# Substitutions in an antibody Fv against a DUF86 domain-containing protein

Target, a DUF86 domain-containing protein from Campylobacterales: MSNIQLHLEALIECIDKIEKYSKDFLSADEFYHDSKSFDASMMQFVVIGETISRLDDDFKNQQSQIPWQKIKDFRNIIAHDYFGIDPEEIWDIIQGKLIPLKKEILKILHVQKV

Starting Fv (chains H: and L:, each numbered sequentially; target residues carry no prefix): VH: EVQLVESGGGLVKPGGSLKLSCTASGFTFKLKAMSWVRQTPEKRLEWVAFINLEGNRKYYPDTVKGRFTISRDNAENTLYLQMSSLKSEDTAIYYCARLRFTTPAYWGLGTTLTVSS VL: DIQMTQSPSSLSASLGGRVTITCKASQDINKFLAWYQHKPGKGPRLLIHYSSSLEPGIPSRFSGSGSGRDYSFSISNLEPEDVATYYCLQYYNGYSFGAGTKLELK

Backbone model:
């Protein structure tokens, strides 16, 4: 398994954990107030950013359908300003962005396997 | 549809006190950090106070620390700024701001405080 | 305290033109910089956050760039509604605004 495959699978695992931690809530308010689930999800966003930093730039340039820099920027905002956390922005990312991102990563992984 | 309406400004003598209010609508107030920012007569913008969504973390610049207190009532969707020991340099338009994380993203129209003898 | 030096203090440009405003921080602010438009009688309007990220609903003729201590903001294809004062804000450590740039049309 290549270094790229290992990092892409780590990204999938982080997304799956966030989905698992958040799936039983109906709103940003409920999710935020379950501090174990919320903080565990925030840690996964930090790990996503670190994992993207370990992917080489040539690979990321070849996969421009994934907004690598925007994902890393979002992690930087979370890590820098945790005391000013914005649960609704986080909830919107979880509800609208993670599944499409996972689908794009899975497409890359299927190509890598063949 | 996001609305922030400041009120409570006016004319106050040096050493006086005043409480500003900001009524919020069109968003979930209790889930947003909030700030007060003022514009001086010289058209400079100055941050005045920060409060997190729960109201248990508050921050101030040294210029107002000890004189101003930010607070919120999440049940009434209202942000407050209690000001005391007012000085002429506190004369400004005071804006209520809803933050995205810590960035002032939406601002009200402001309420004017004049500190003059 | 982080000081922001915004240049120029005022400028005048023609409709359809392009202007650039700069802000320099007294230390590295790691892209935690925002740009605001402020018109009389209104509250400031957030245009750009995190150096270059355009806010929803803001026209693409507004742009921002920069890193470290040095940041730029540009408006292309100037329109009459762009007449305003523009401010940068660093939010890396505390909050510091630039002194503002008053934009007028010739």
């Amino acid at each position: 398994m290549s270094n790229i495959q290992l990092h892409l699978e780590a990204l999938i695992e982080c997304i799956d954990k966030i989905e698992k931690y958040s799936k039983d809530f109906l709103s940003a308010d409920e999710f935020y107030h379950d501090s174990k689930s919320f903080d565990a999800s925030m840690m996964q966003f930090v790990v996503i950013g670190e994992t993207i930093s370990r992917l080489d730039d040539d690979f990321k340039n070849q996969q421009s359908q994934i907004p690598w820099q925007k994902i890393k920027d979002f992690r930087n905002i979370i890590a820098h300003d945790y005391f000013g956390i914005d649960p609704e922005e986080i909830w919107d990312i979880i509800q609208g962005k993670l599944i499409p991102l996972k689908k794009e990563i899975l497409k890359i992984l299927h190509v890598q396997k063949v | 549809e996001v609305q922030l309406v400041e009120s409570g400004g006016g004319l106050v003598k040096p050493g006086g006190s005043l409480k500003l209010s900001c009524t919020a609508s069109g968003f979930t107030f209790k889930l947003k950090a909030m700030s007060w920012v003022r514009q001086t007569p010289e058209k400079r913008l100055e941050w005045v106070a920060f409060i997190n969504l729960e109201g248990n973390r508050k921050y101030y610049p040294d210029t107002v620390k000890g004189r101003f207190t930010i607070s919120r009532d999440n049940a009434e969707n209202t942000l407050y700024l209690q000001m005391s020991s007012l000085k002429s340099e506190d004369t400004a338009i005071y804006y209520c701001a809803r933050l995205r994380f810590t960035t002032p993203a939406y601002w009200g129209l402001g309420t004017t405080l004049t500190v003059s003898s | 305290d982080i000081q922001m030096t915004q240049s120029p203090s005022s400028l005048s440009a023609s409709l359809g033109g392009r202007v650039t405003i700069t802000c320099k921080a007294s230390q590295d602010i790691n892209k935690f910089l925002a740009w605001y438009q402020h018109k009389p009688g209104k509250g400031p309007r957030l245009l750009i956050h995190y150096s270059s990220s355009l806010e929803p609903g803001i026209p693409s003729r507004f742009s921002g760039s920069g890193s470290g201590r040095d940041y730029s903001f540009s408006i292309s294809n100037l329109e009459p509604e762009d007449v305003a004062t523009y401010y940068c804000l660093q939010y890396y450590n505390g909050y510091s605004f630039g002194a503002g740039t008053k934009l007028e049309l010739k």

Every structure and binding outcome here was predicted, and none was measured.

## H:T102S

This CDR-H3 substitution was predicted to destabilize the complex relative to the starting design. Serine kept the hydrogen bond and packing with D81 but lost F83, while neighbouring H:F101 lost its I85 contact and backbone hydrogen bond to D86. Threonine's methyl group probably helped seat CDR-H3 against the target's F83–D86 loop.

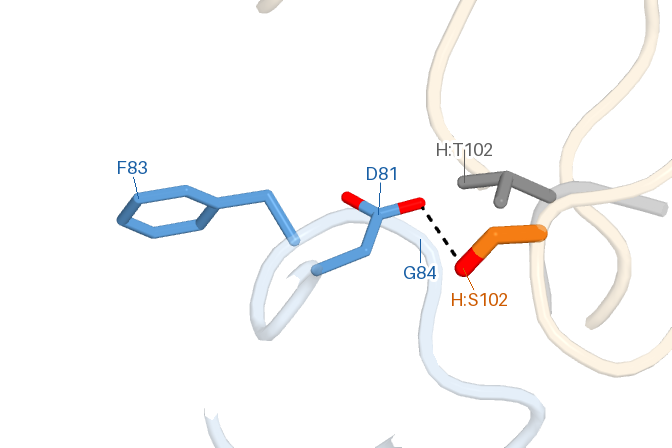
H:T102S near D81, F83 and G84, with the old side chain gray, the new one orange and target residues blue. Throughout, dashed lines are the polar contacts of just the one model drawn; the discussion ignores those that don't recur across predictions.

## H:K32W

The mutant came out far behind in the prediction. In CDR-H1, lysine had packed against D86 and E88 and formed salt bridges with both. With tryptophan, no reliable binding arrangement emerged, plausibly because a bulky, neutral ring could not replace a flexible cation between carboxylates.

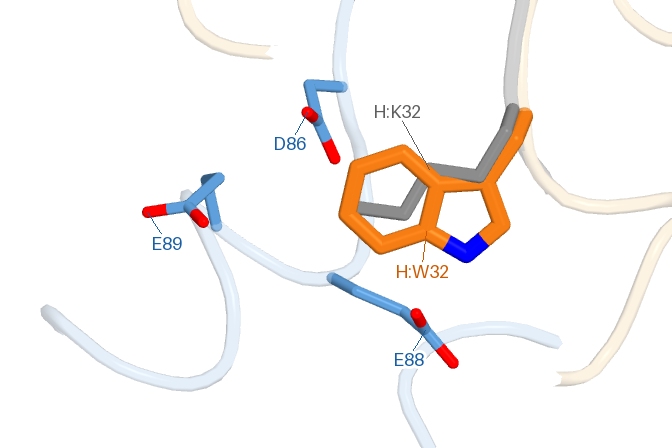
H:K32W laid onto the earlier design's pose, with D86, E88 and E89.

## H:R100G/L:Y92P

Together these substitutions were predicted to destabilize the complex severely, and the Fv could not be placed with confidence. H:R100 in CDR-H3 had formed a salt bridge with E89, and L:Y92 in CDR-L3 had met H80 through packing and a backbone hydrogen bond. Glycine removed the charge and proline constrained the backbone, so either could have been responsible.

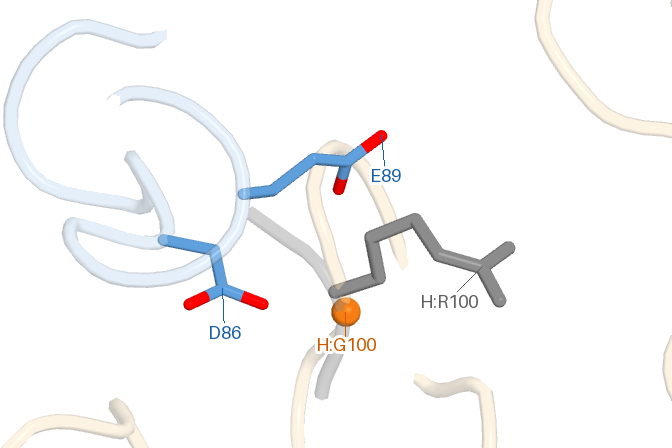
H:R100G with D86 and E89.

## L:S53N

The prediction was essentially unchanged. Serine in CDR-L2 had no consistent target contact, whereas asparagine hydrogen-bonded to D73. A bond at the edge of an interface may gain little over bonding to water. The starting design remained the running best.

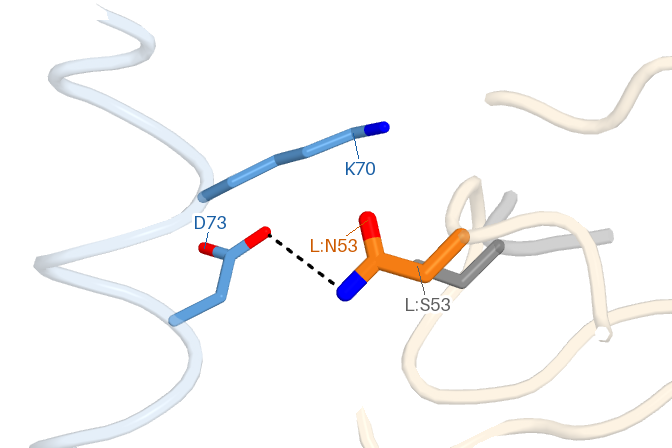
L:S53N with K70 and D73.

## H:R57E

This mutant came out ahead in the prediction and became the running best. Arginine in CDR-H2 had made no lasting contact with the target, and glutamate only grazed F83, so the contacts did not explain the gain.

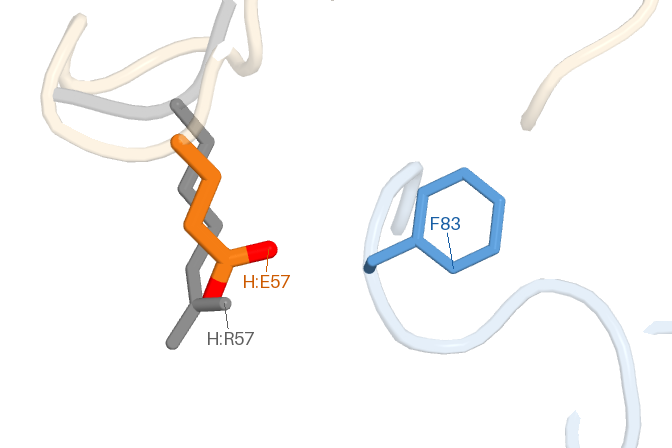
H:R57E with F83.

## H:F50L

Leucine at this CDR-H2 position was predicted to destabilize the complex. It still packed against F83, now joined by H:N52 and H:E57, but H:T102 lost F83 and H:F101 lost its backbone hydrogen bond to D86. The aromatic ring may have held the target loop in a position that better suited CDR-H3.

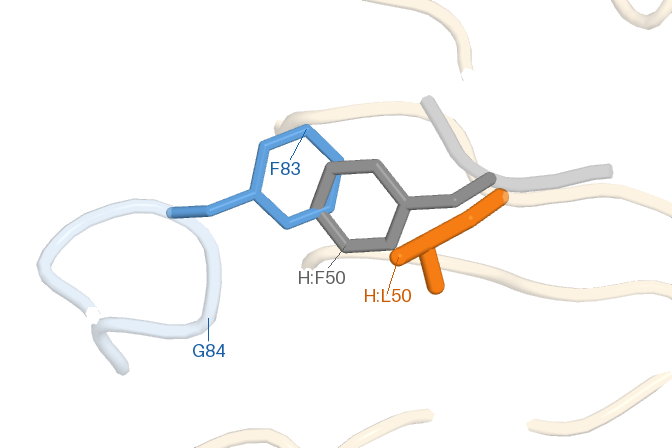
H:F50L with F83 and G84.

## H:L99F

A large destabilization was predicted for this CDR-H3 substitution. Both side chains merely brushed D86, but the surroundings shifted: H:F50 lost F83, H:F101 lost I77, and H:E54 lost its hydrogen bond to Y32. New packing of H:E57 on F83 and H:T102 on I77 did not compensate. The larger ring probably disturbed the binding loops from within.

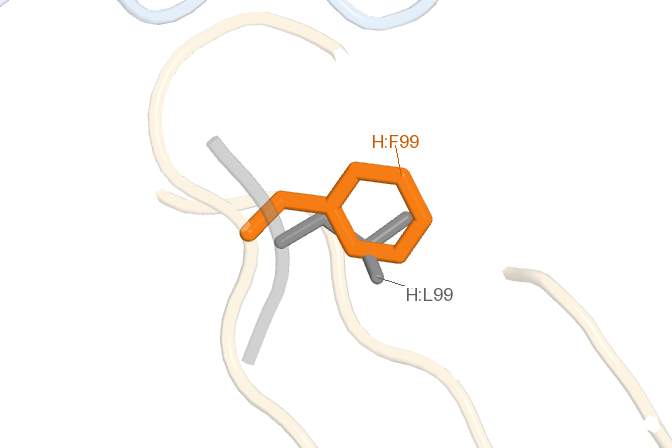
H:L99F, with no target residue close enough to be drawn.

## L:Y50S

The mutant came out level with the running best in the prediction and was not kept. The CDR-L2 tyrosine had packed against D73 and hydrogen-bonded to N76, while serine only skimmed I77. Elsewhere, H:L31 gained packing on P87. The tyrosine's contacts with this helix appeared dispensable.

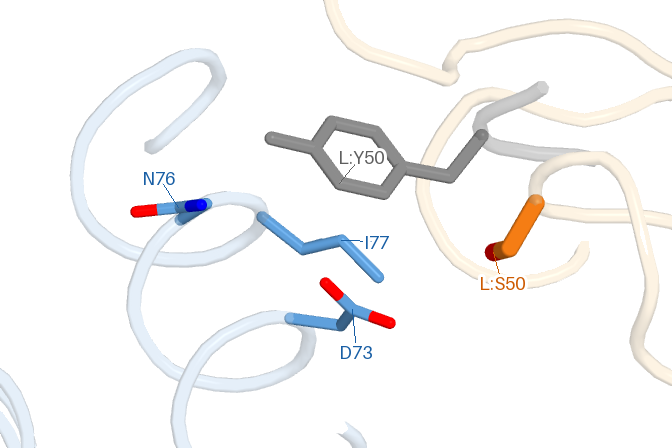
L:Y50S with D73, N76 and I77.

## H:F50L/H:F101P

This pair fell far behind in the prediction, with no dependable pose. H:F101 in CDR-H3 had nestled among F74, I77, I85, D86, E89 and I90, with a backbone hydrogen bond to D86. Proline lacks both the aromatic ring and a backbone NH. It likely added to the cost already seen for H:F50L, although it was never tested alone.

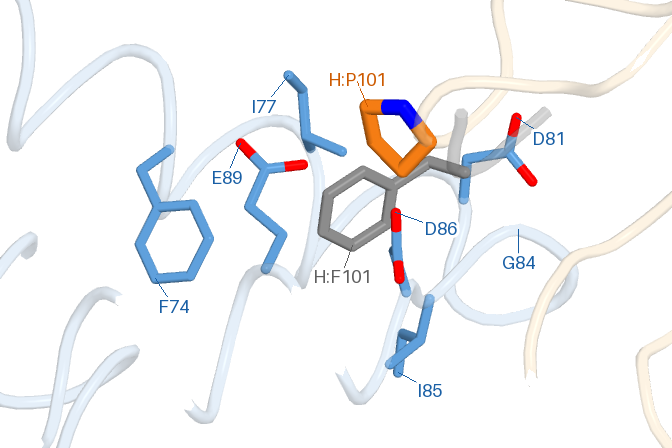
H:F101P with F74, I77, D81, G84, I85, D86 and E89.

## L:Y50K/L:Y92F

The combination was predicted to destabilize the complex. L:K50 traded the N76 hydrogen bond for a salt bridge with D73, L:F92 preserved the packing and backbone hydrogen bond with H80, and L:F32 gained packing on N76. These contacts offered no clear reason for the setback, and neither substitution could be singled out.

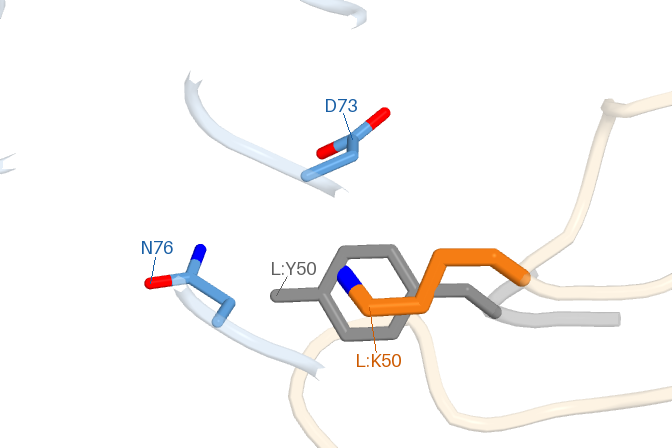
L:Y50K with D73 and N76.

## H:Y59E/L:F32Q

The prediction put this mutant far behind and gave it no trustworthy placement on the target. H:Y59 in CDR-H2 had lightly touched F83, and L:F32 in CDR-L1 had packed against I77 and H80. Replacing both rings with polar side chains may have removed support on both sides of CDR-H3.

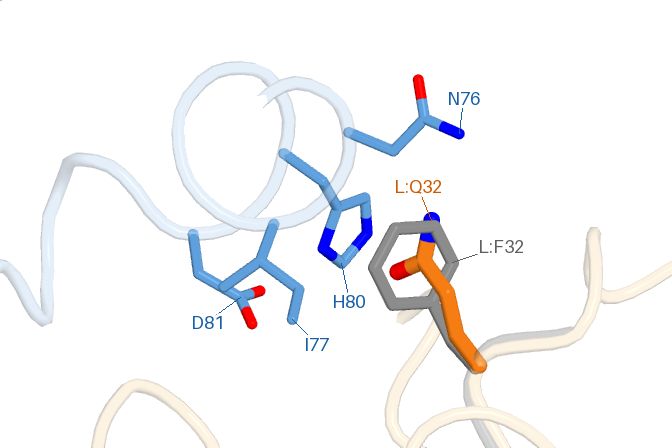
L:F32Q laid onto the earlier design's pose, with N76, I77, H80 and D81.

## H:T102R/L:Y50L

These substitutions were predicted to destabilize the complex greatly. H:R102 formed a salt bridge with D81, hydrogen-bonded to H80 and packed on G84, but gave up F83. L:L50 packed on D73 and I77 without the N76 hydrogen bond. Meanwhile, H:F101 lost its hold on D86 and H:E54 its bond to Y32. Crowding by arginine was a plausible cause, though the pairing left this unresolved.

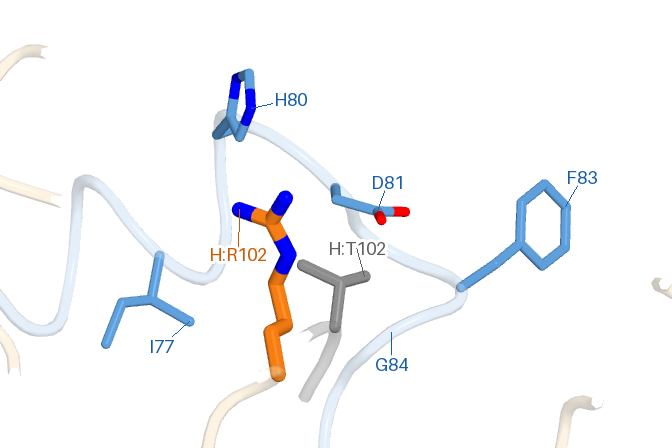
H:T102R with I77, H80, D81, F83 and G84.

## L:Y91H

Histidine at this CDR-L3 position was predicted to stabilize the complex, and it joined H:R57E in the running best. Old and new rings alike made only marginal contact with H80 and D81, leaving the improvement without an evident structural explanation.

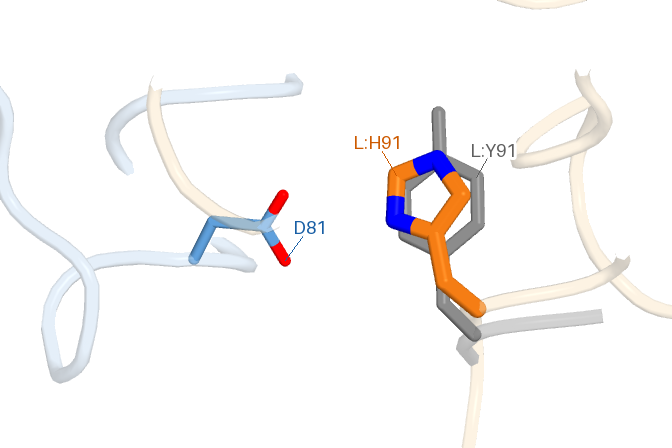
L:Y91H with D81.

## L:F32Q

On its own, this substitution came out behind in the prediction. Phenylalanine's packing on I77 and H80 gave way to glancing contacts with H80 and D81, and H:F101 lost contact with I78. The flat, nonpolar ring probably covered this helix face better than a flexible amide could.

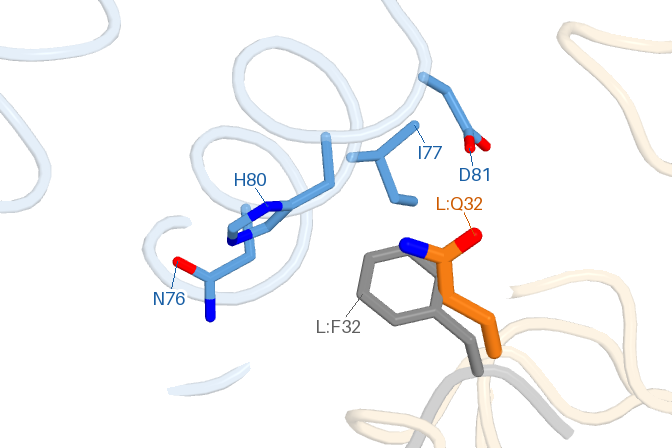
L:F32Q with N76, I77, H80 and D81.

## H:A33N/L:Y92W

The pair came out ahead in the prediction, and both substitutions entered the running best. In CDR-H1, where alanine had made no steady contact, H:N33 packed on G84 and hydrogen-bonded to the backbone of G84 and I85. An amide is well suited to the exposed peptide groups of a loop. L:W92 kept the packing and backbone hydrogen bond with H80 while offering a broader ring. Either or both could have supplied the gain.

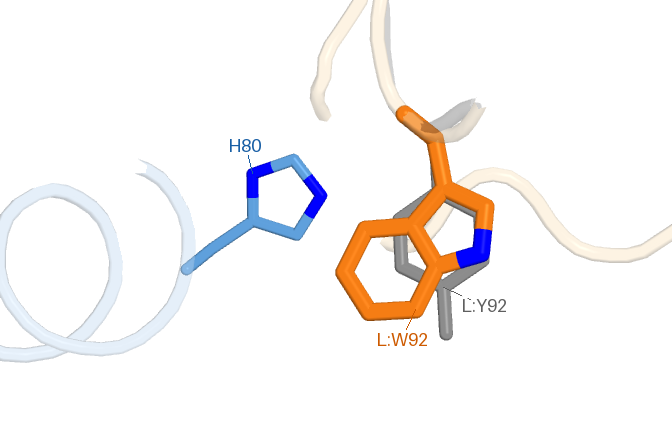
L:Y92W with H80.

## H:L31S

Serine here in CDR-H1 was predicted to destabilize the complex. Leucine had packed against D29 and E88, but serine reached only E88, which also lost its hydrogen bond from H:T28 and its salt bridge with H:K32. Leucine's bulk seemed to keep these polar partners aligned.

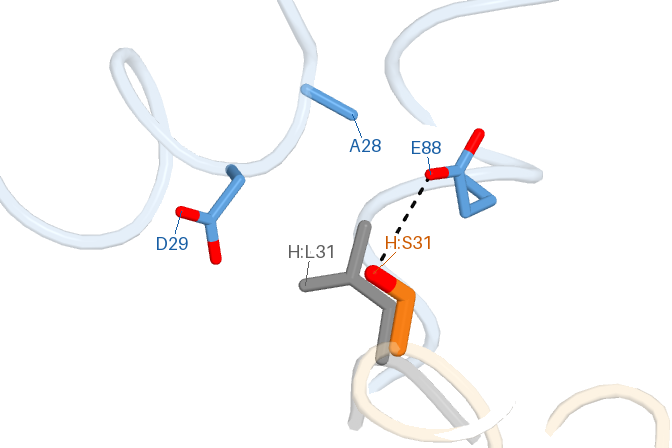
H:L31S with A28, D29 and E88.

## H:N52S/H:L99F

This mutant finished far behind in the prediction. Serine in CDR-H2 lost asparagine's faint F83 contact, and H:F99 again only brushed D86. H:F50 lost F83, and H:N33 lost its G84 packing and its bond to the I85 backbone. The earlier result for H:L99F alone made it the likelier cause.

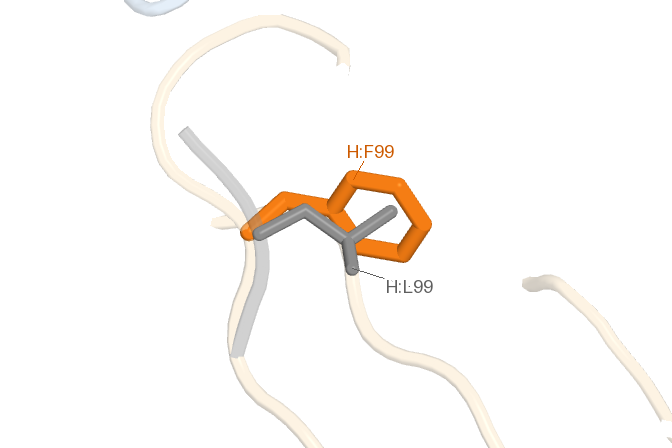
H:L99F, with no target residue near enough to be shown.

## H:T102Y

Tyrosine was predicted to destabilize the complex markedly. It packed on D81 and G84 but lost threonine's D81 hydrogen bond and F83 contact, and both H:F50 and H:Y59 lost their packing on F83. The ring was probably too large for this site and pushed the target loop away from CDR-H2.

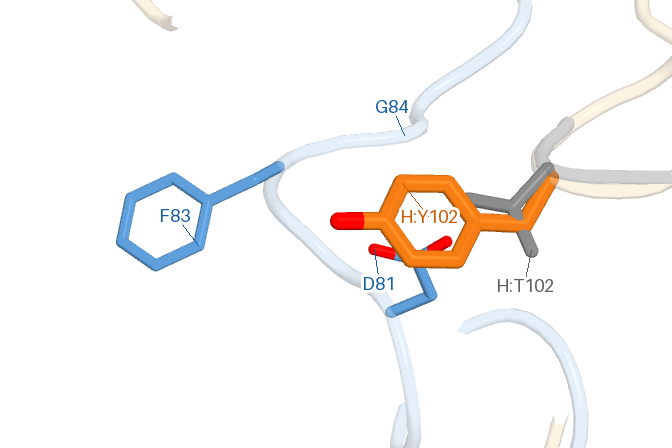
H:T102Y with D81, F83 and G84.

## The final design and what the target favors

The best design overall carried H:A33N/H:R57E/L:Y91H/L:Y92W. It came out far ahead of the starting Fv in the prediction, with a confidently modelled interface.

Final Fv: VH: EVQLVESGGGLVKPGGSLKLSCTASGFTFKLKNMSWVRQTPEKRLEWVAFINLEGNEKYYPDTVKGRFTISRDNAENTLYLQMSSLKSEDTAIYYCARLRFTTPAYWGLGTTLTVSS VL: DIQMTQSPSSLSASLGGRVTITCKASQDINKFLAWYQHKPGKGPRLLIHYSSSLEPGIPSRFSGSGSGRDYSFSISNLEPEDVATYYCLQHWNGYSFGAGTKLELK

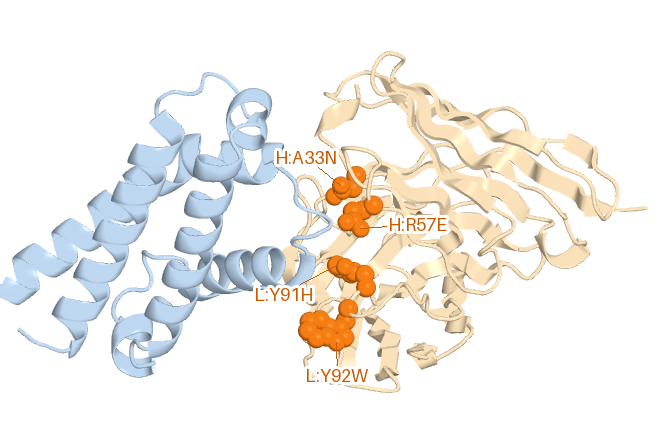
The whole final complex, with the target pale blue, the binder pale orange and side chains that differ from the start as orange spheres.

The predictions favored a binder built around the target's F83–D86 loop and its flanking helices. At the centre, H:F101 set an aromatic ring against F74, I77, I85 and I90, while compact, branched H:T102 bonded to D81 and packed on F83. All replacements tried at H:102, smaller or larger, lost that F83 contact. Phenylalanine was preferred to leucine at H:50, also against F83.

The acidic patch was matched by cations, with H:K32 at D86 and E88, H:R100 at E89 and H:K30 at D29, and with leucine at H:31 as apparent support. Of the cations, only H:K32 was tested alone. On the light chain, the predictions favored aromatic cover for I77 and H80 from L:F32. They also favored the backbone-binding amide of H:N33 together with L:W92, as well as H:E57 and L:H91, whose benefits remained unexplained.

The modelling argued against extra bulk at H:99 or H:102, tryptophan at H:32, and small or polar replacements for H:L31 and L:F32. Combinations that put proline or glycine into the CDR3 contact positions also fared poorly. L:50 and L:53 tolerated some change, but no mutant that added a polar contact to D73 was predicted to bind better.